User: The target is a DUF2057 domain-containing protein from Enterobacterales: MRYRVLQTGALLFLLSQSVFATTLKFSSEVELLAVDGQPLPSALFKSADSLELNGGIHQILFRVEKMVPPAGQHQRMFTSVPLVVVFDVRDYSSISIKIPKLLNEHDVRAFEKSLSFDLLNNRGNPVEYKSDVLHISQPLLANYEQAMQRYNLSDASAALPALVKKTQK

The starting design is a 71-residue minibinder: SIVSREVDFNPDPEDPTITVRIRERDEDGEEREAERRVLFPIVDGDPEATRRRFEEARRKAEREVRRELRQ

Where does it sit?

Advisor: Its first strand pairs with the target strand spanning Tyr129 to Val133, while its helix reaches the target around Lys113 to Asp118. All structures and outcomes here are computed predictions, so experiments might disagree.

User: Is the Thr17Tyr, Phe40Val, Arg66Glu mutant predicted to improve on the start?

Advisor: Yes, greatly, and it becomes the parent sequence. Binder helix residue Arg66 hydrogen-bonds to the target's Lys113 backbone, whereas Glu66 has no lasting contact. Positions 17, in the second strand, and 40, in a loop, have none before or after, so these contacts don't explain the gain.

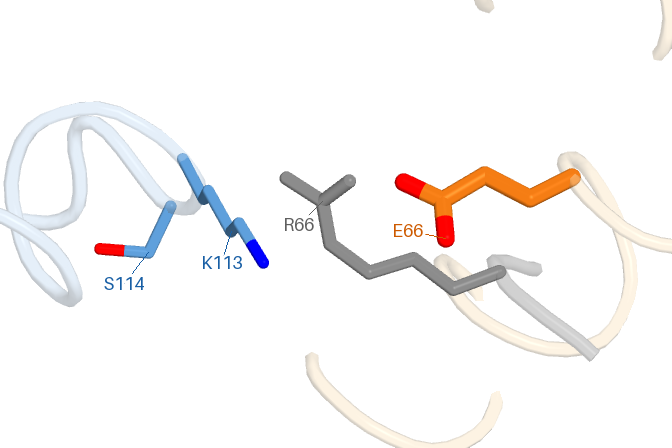
Arg66Glu, with the old side chain gray, the new one orange, and target Lys113 and Ser114 blue. The close-ups each come from a single predicted structure, whose polar contacts are dashed; only those that persist from model to model count as bonds in the text.

User: Do Glu6Trp and Val7Asn help or hurt?

Advisor: They hurt badly, leaving no reliable predicted pose. In the parent's first strand, Glu6 hydrogen-bonds to target Ser157, and Val7 pairs backbones with target Ser131. Tryptophan may fit that polar spot poorly, and asparagine favors strands less than valine.

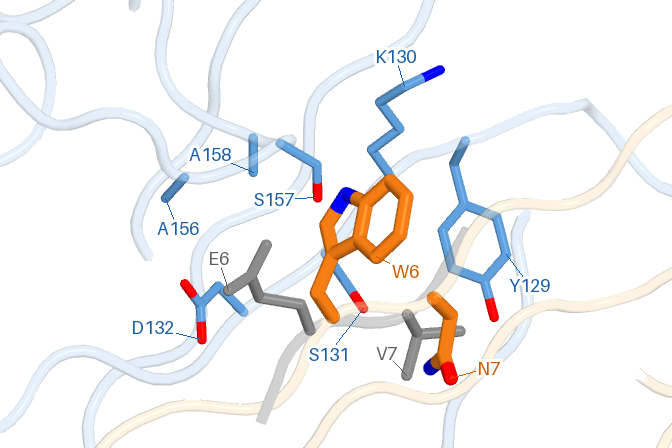
Glu6Trp and Val7Asn overlaid on the parent's pose, near target Ser131, Asp132 and Ser157.

User: With Asp8Ser, Pro47Glu and Arg58Lys, should we expect improvement?

Advisor: No, expect a steep decline, with placement uncertain. Binder Asp8 forms a salt bridge with target Lys130, which serine cannot replace. In the parent's helix, Pro47 grazes target Asn125, and Arg58 hydrogen-bonds to the target's Ser114 backbone, so several losses could contribute.

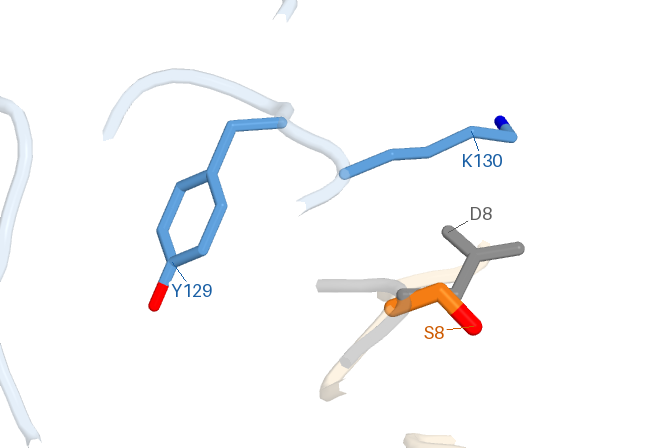
Asp8Ser overlaid on the parent's pose, near target Tyr129 and Lys130.

User: Is Val7Ile with Asn10Arg and Pro11Val a predicted improvement?

Advisor: No, a large step backward, without a dependable pose. The binder's Pro11 rests against target Pro126, Val127 and Glu128, and its Asn10 brushes that glutamate. Proline's rigid ring may shape this loop, though isoleucine could also disturb the strand pairing at position 7.

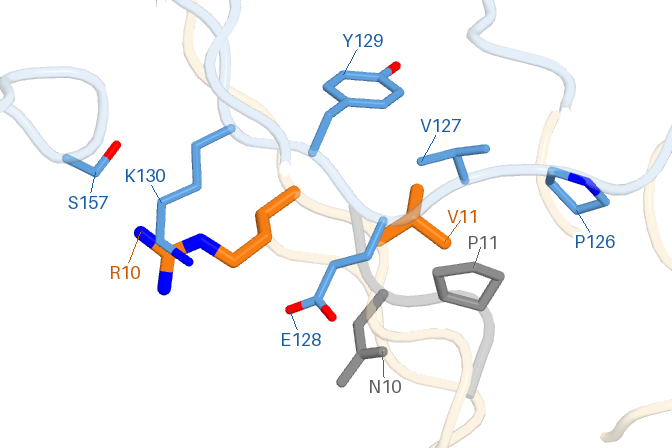
Pro11Val and Asn10Arg overlaid on the parent's pose, near target Pro126 to Lys130.

User: Do Arg25Val and Leu39Asp help or hurt?

Advisor: They help in the prediction, and both join the parent sequence. These positions, in the binder's second and third strands, make no persistent target contact before or after. Valine's preference for strands might steady the fold, but the contacts offer no explanation.

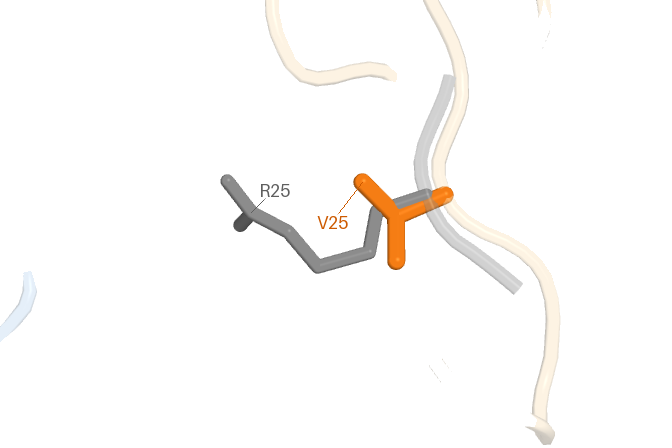
Arg25Val, with no target residue close enough to draw.

User: Should we expect a gain from Ile2Glu and Asp8Glu?

Advisor: No, expect a large decline and no clear pose. Binder Ile2 only skims target His135, while Asp8 bridges to target Lys130. Glutamate keeps the charge at position 8, so its extra length may matter, as may the new charge at position 2.

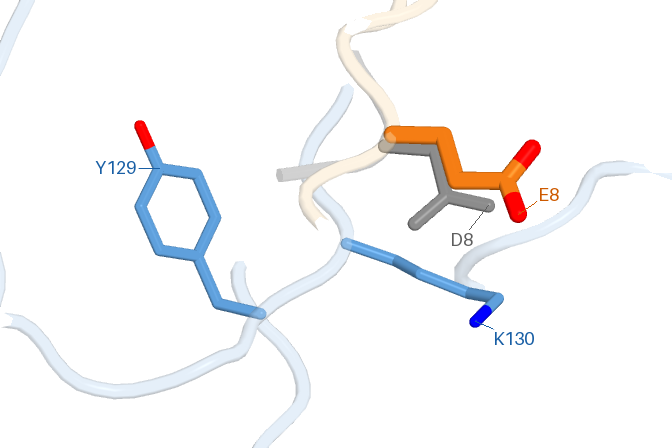
Asp8Glu overlaid on the parent's pose, near target Tyr129 and Lys130.

User: Is the Val3Ile, Glu6Tyr, Asn10Ala mutant predicted to beat the parent sequence?

Advisor: No, it falls far behind and cannot be placed reliably. Binder Val3 and Asn10 touch the target only lightly, so suspicion falls on replacing Glu6, whose hydrogen bonding to target Ser157 a bulky ring may not reproduce.

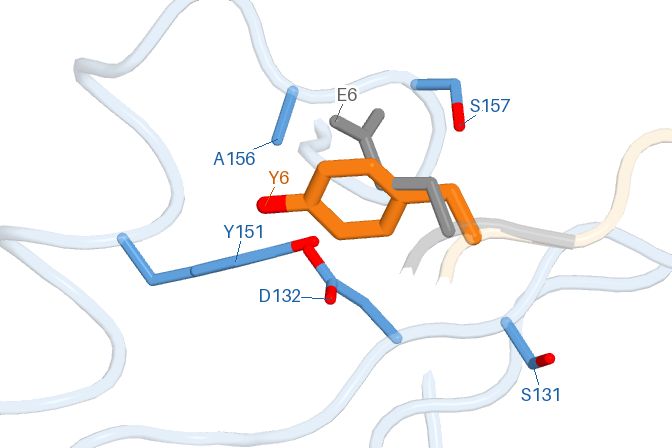
Glu6Tyr overlaid on the parent's pose, near target Asp132, Ala156 and Ser157.

User: Does Glu6Ala with Pro11Gly help or hurt?

Advisor: It hurts predicted binding greatly. Binder Ala6 loses the hydrogen bonding to target Ser157, and Gly11 merely grazes target Glu128. Binder Arg5 and Arg58 also lose hydrogen bonds to the target backbone. New packing by binder Phe9, Pro47 and Thr50 apparently cannot compensate.

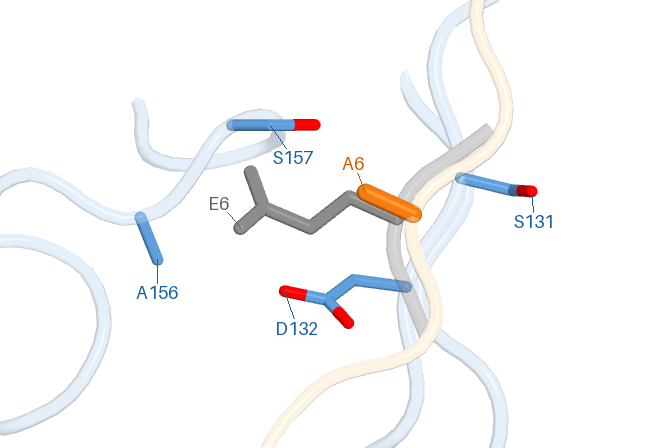
Glu6Ala near target Ser131, Asp132, Ala156 and Ser157.

User: If we introduce Ile2Leu, Glu6Trp and Glu62Arg, should the binder improve?

Advisor: No, expect a sharp drop, with the pose unresolved. Binder Ile2 and helix residue Glu62 just brush target His135 and Ser114, respectively. Losing Glu6's polar contacts seems the likelier cause, though it isn't isolated.

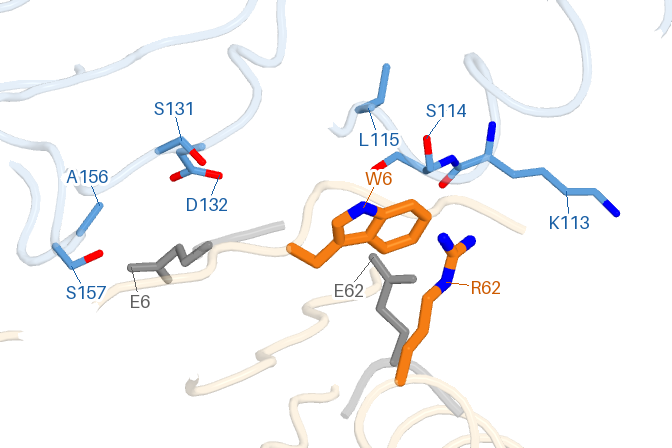
Glu6Trp and Glu62Arg overlaid on the parent's pose, near target Ser114, Asp132 and Ser157.

User: Are Ser4Arg, Asp8Asn and Pro11Val predicted to be an improvement?

Advisor: No, a major setback, with no trustworthy pose. Binder Ser4 lightly touches target Asp132 and Val133. More telling, perhaps, asparagine lacks the charge to pair with target Lys130, and valine lacks the ring that lies against the target's Pro126 loop.

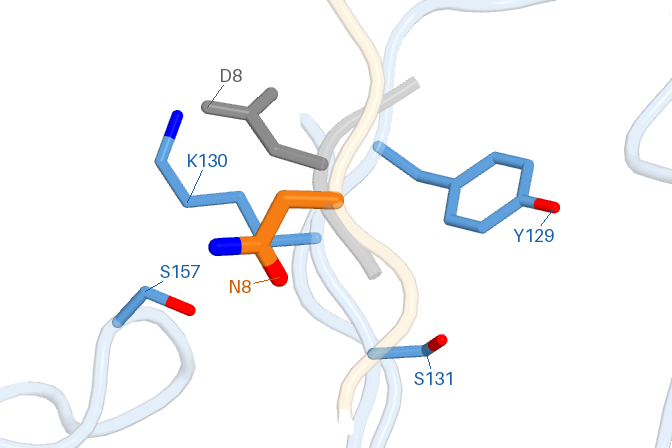
Asp8Asn overlaid on the parent's pose, near target Tyr129 to Ser131.

User: Do Ser4Leu and Asn10Arg help or hurt?

Advisor: They hurt severely, and the predicted placement becomes uncertain. Both original strand residues make only glancing contacts, Ser4 with target Asp132 and Val133, and Asn10 with target Glu128. Those contacts don't explain so large a loss.

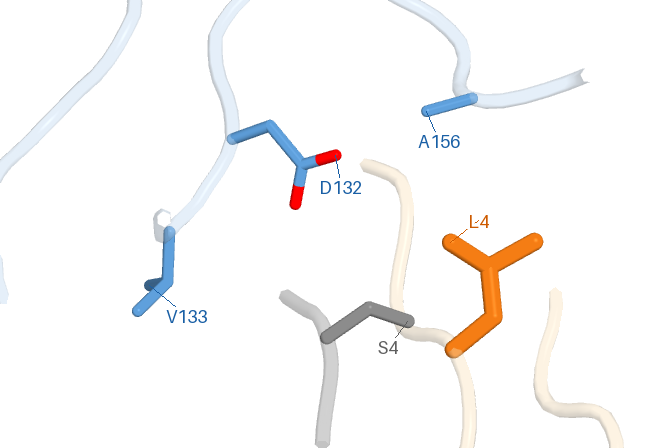
Ser4Leu near target Asp132, Val133 and Ala156.

User: Should we expect Val7Thr and Asp8Glu to improve the binder?

Advisor: No, expect a decline. Binder Thr7, branched like valine, keeps the backbone pairing with target Ser131. Glu8 still lies against target Lys130 but loses the salt bridge, suggesting that the acid's reach matters along with its charge.

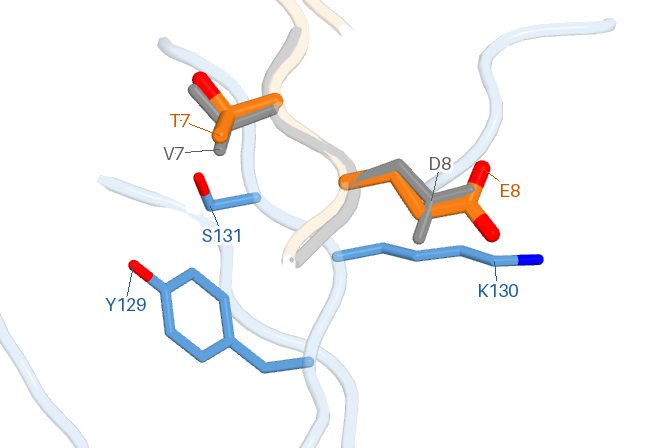
Asp8Glu and Val7Thr near target Tyr129, Lys130 and Ser131.

User: Is Glu6Gln with Val7Glu predicted to outdo the parent sequence?

Advisor: No, it does far worse. Binder Gln6 avoids the like charge beside target Asp132 and still bonds to target Ser157, but no longer to its backbone. Binder Glu7 keeps its strand pairing, and both it and Arg58 gain hydrogen bonds to target Tyr129. Meanwhile, binder Arg5 and Arg58 release the target's Lys113 and Ser114 backbones, perhaps drawn away by the new acid.

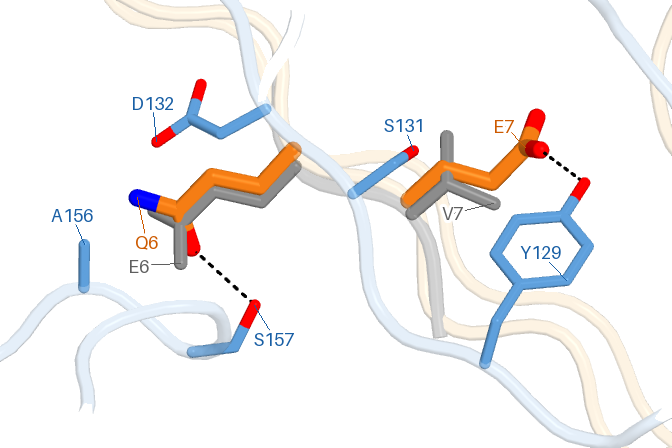
Glu6Gln and Val7Glu near target Tyr129, Asp132 and Ser157.

User: Do Ile2Asn, Val7Gln and Pro11Met help or hurt?

Advisor: They hurt greatly, with no convincing modelled pose. Binder Ile2's touch on target His135 is faint, so the loss may owe more to flexible side chains replacing Val7 in the paired strand and Pro11 against the target loop.

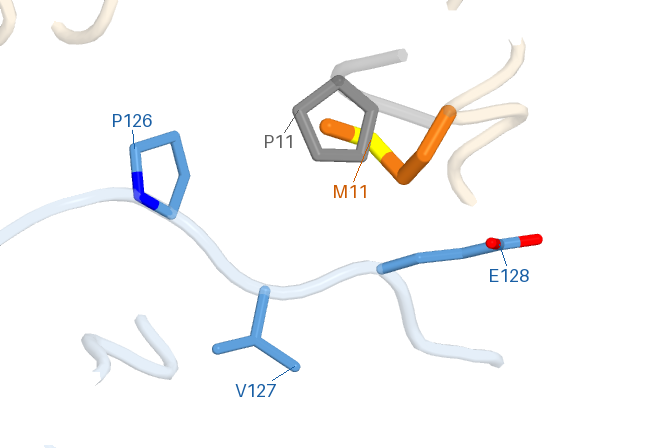
Pro11Met overlaid on the parent's pose, near target Pro126, Val127 and Glu128.

User: With Glu6Leu and Phe9Arg, should we expect better binding?

Advisor: No, expect much worse, with placement in doubt. Binder Phe9 nestles against target Pro126, Val127 and Tyr129, a largely nonpolar patch that probably suits arginine poorly. Leucine also cannot supply Glu6's side-chain hydrogen bonding.

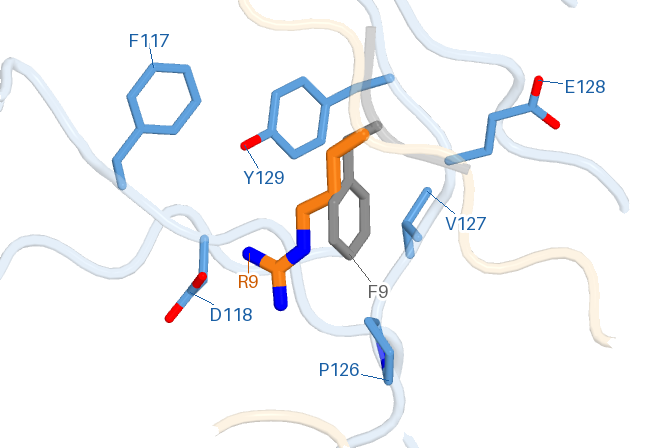
Phe9Arg overlaid on the parent's pose, near target Pro126, Val127 and Tyr129.

User: Is Arg5Val with Arg58Tyr a predicted improvement?

Advisor: No, a long step backward, without a settled pose. Binder Arg5 reaches the target's Lys113 backbone and lies against its Val133, while Arg58 does likewise with target Ser114 and Ser116. Both replacements probably lack arginine's flexible reach toward backbone oxygens.

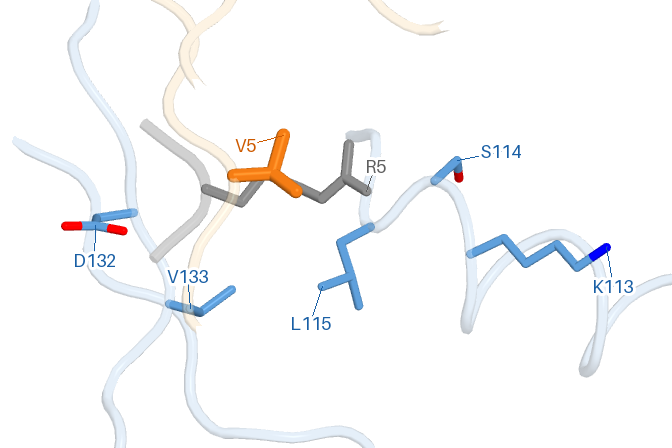
Arg5Val overlaid on the parent's pose, near target Lys113, Asp132 and Val133.

User: Do Arg5Met, Pro11His and Arg21Glu help or hurt?

Advisor: They hurt heavily, and no firm pose is predicted. Methionine might cover target Val133 but cannot donate Arg5's hydrogen bond to target Lys113, and histidine may spoil binder Pro11's fit. Arg21, in the binder's second strand, has no regular target contact to lose.

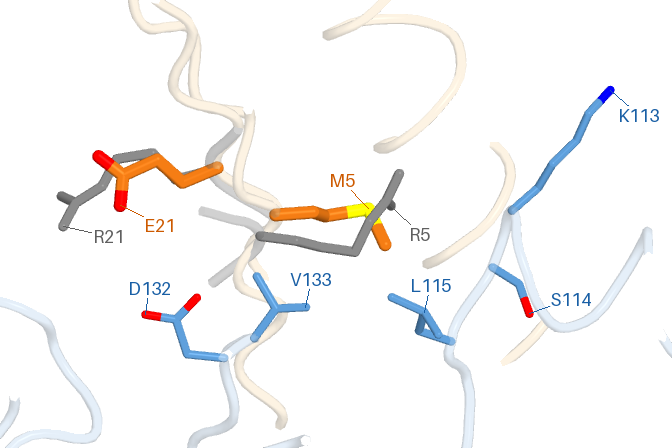
Arg5Met and Arg21Glu overlaid on the parent's pose, with target Lys113 and Val133.

User: If we introduce Arg5Tyr and Glu6Tyr, should we expect improvement?

Advisor: No, expect a steep fall and an uncertain pose. Neighboring aromatic rings replace the binder side chains that bond to target Lys113 and Ser157, plausibly weakening the hold on both sides of the strand.

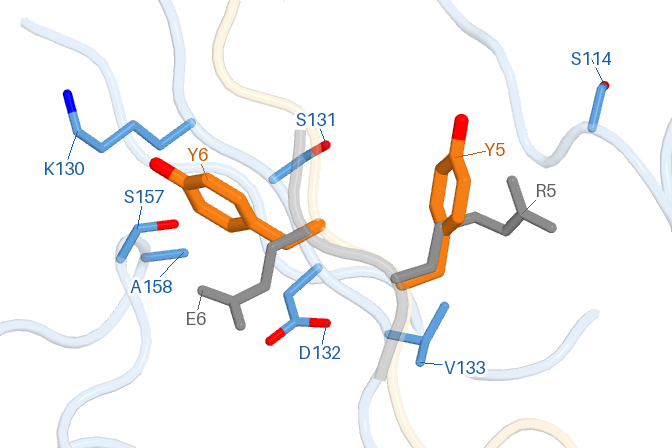
Arg5Tyr and Glu6Tyr overlaid on the parent's pose, near target Asp132, Val133 and Ser157.

User: Which design comes out best, and what does this target want?

Advisor: The best, predicted to be far better than the start, carries Thr17Tyr, Arg25Val, Leu39Asp, Phe40Val and Arg66Glu: SIVSREVDFNPDPEDPYITVRIREVDEDGEEREAERRVDVPIVDGDPEATRRRFEEARRKAEREVERELRQ

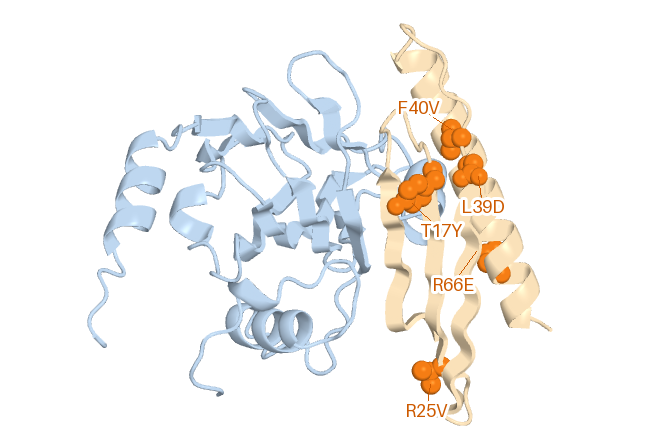
The final complex, with the target pale blue, the binder pale orange and side chains differing from the start as orange spheres.

Its interface is confidently modelled, yet none of those substituted residues steadily contacts the target. Since every mutant combines substitutions, preferences at individual positions remain inferences.

The predictions favor a binder strand paired with target Tyr129 and Ser131 through aromatic Phe9 and compact, branched Val7. Around these, they favor glutamate at binder position 6 for target Ser157, a short acid at 8 for target Lys130, proline at 11 against the target's Pro126 loop, and long arginines at 5 and 58 reaching the target's Lys113 and Ser114 backbones.

They disfavor mutants with bulky or nonpolar residues at binder position 6, charge at 7 or 9, or replacements for the proline or those arginines. They also favor keeping binder Glu6 and Asp8 despite the nearby target acids, probably because their polar contacts outweigh the repulsion.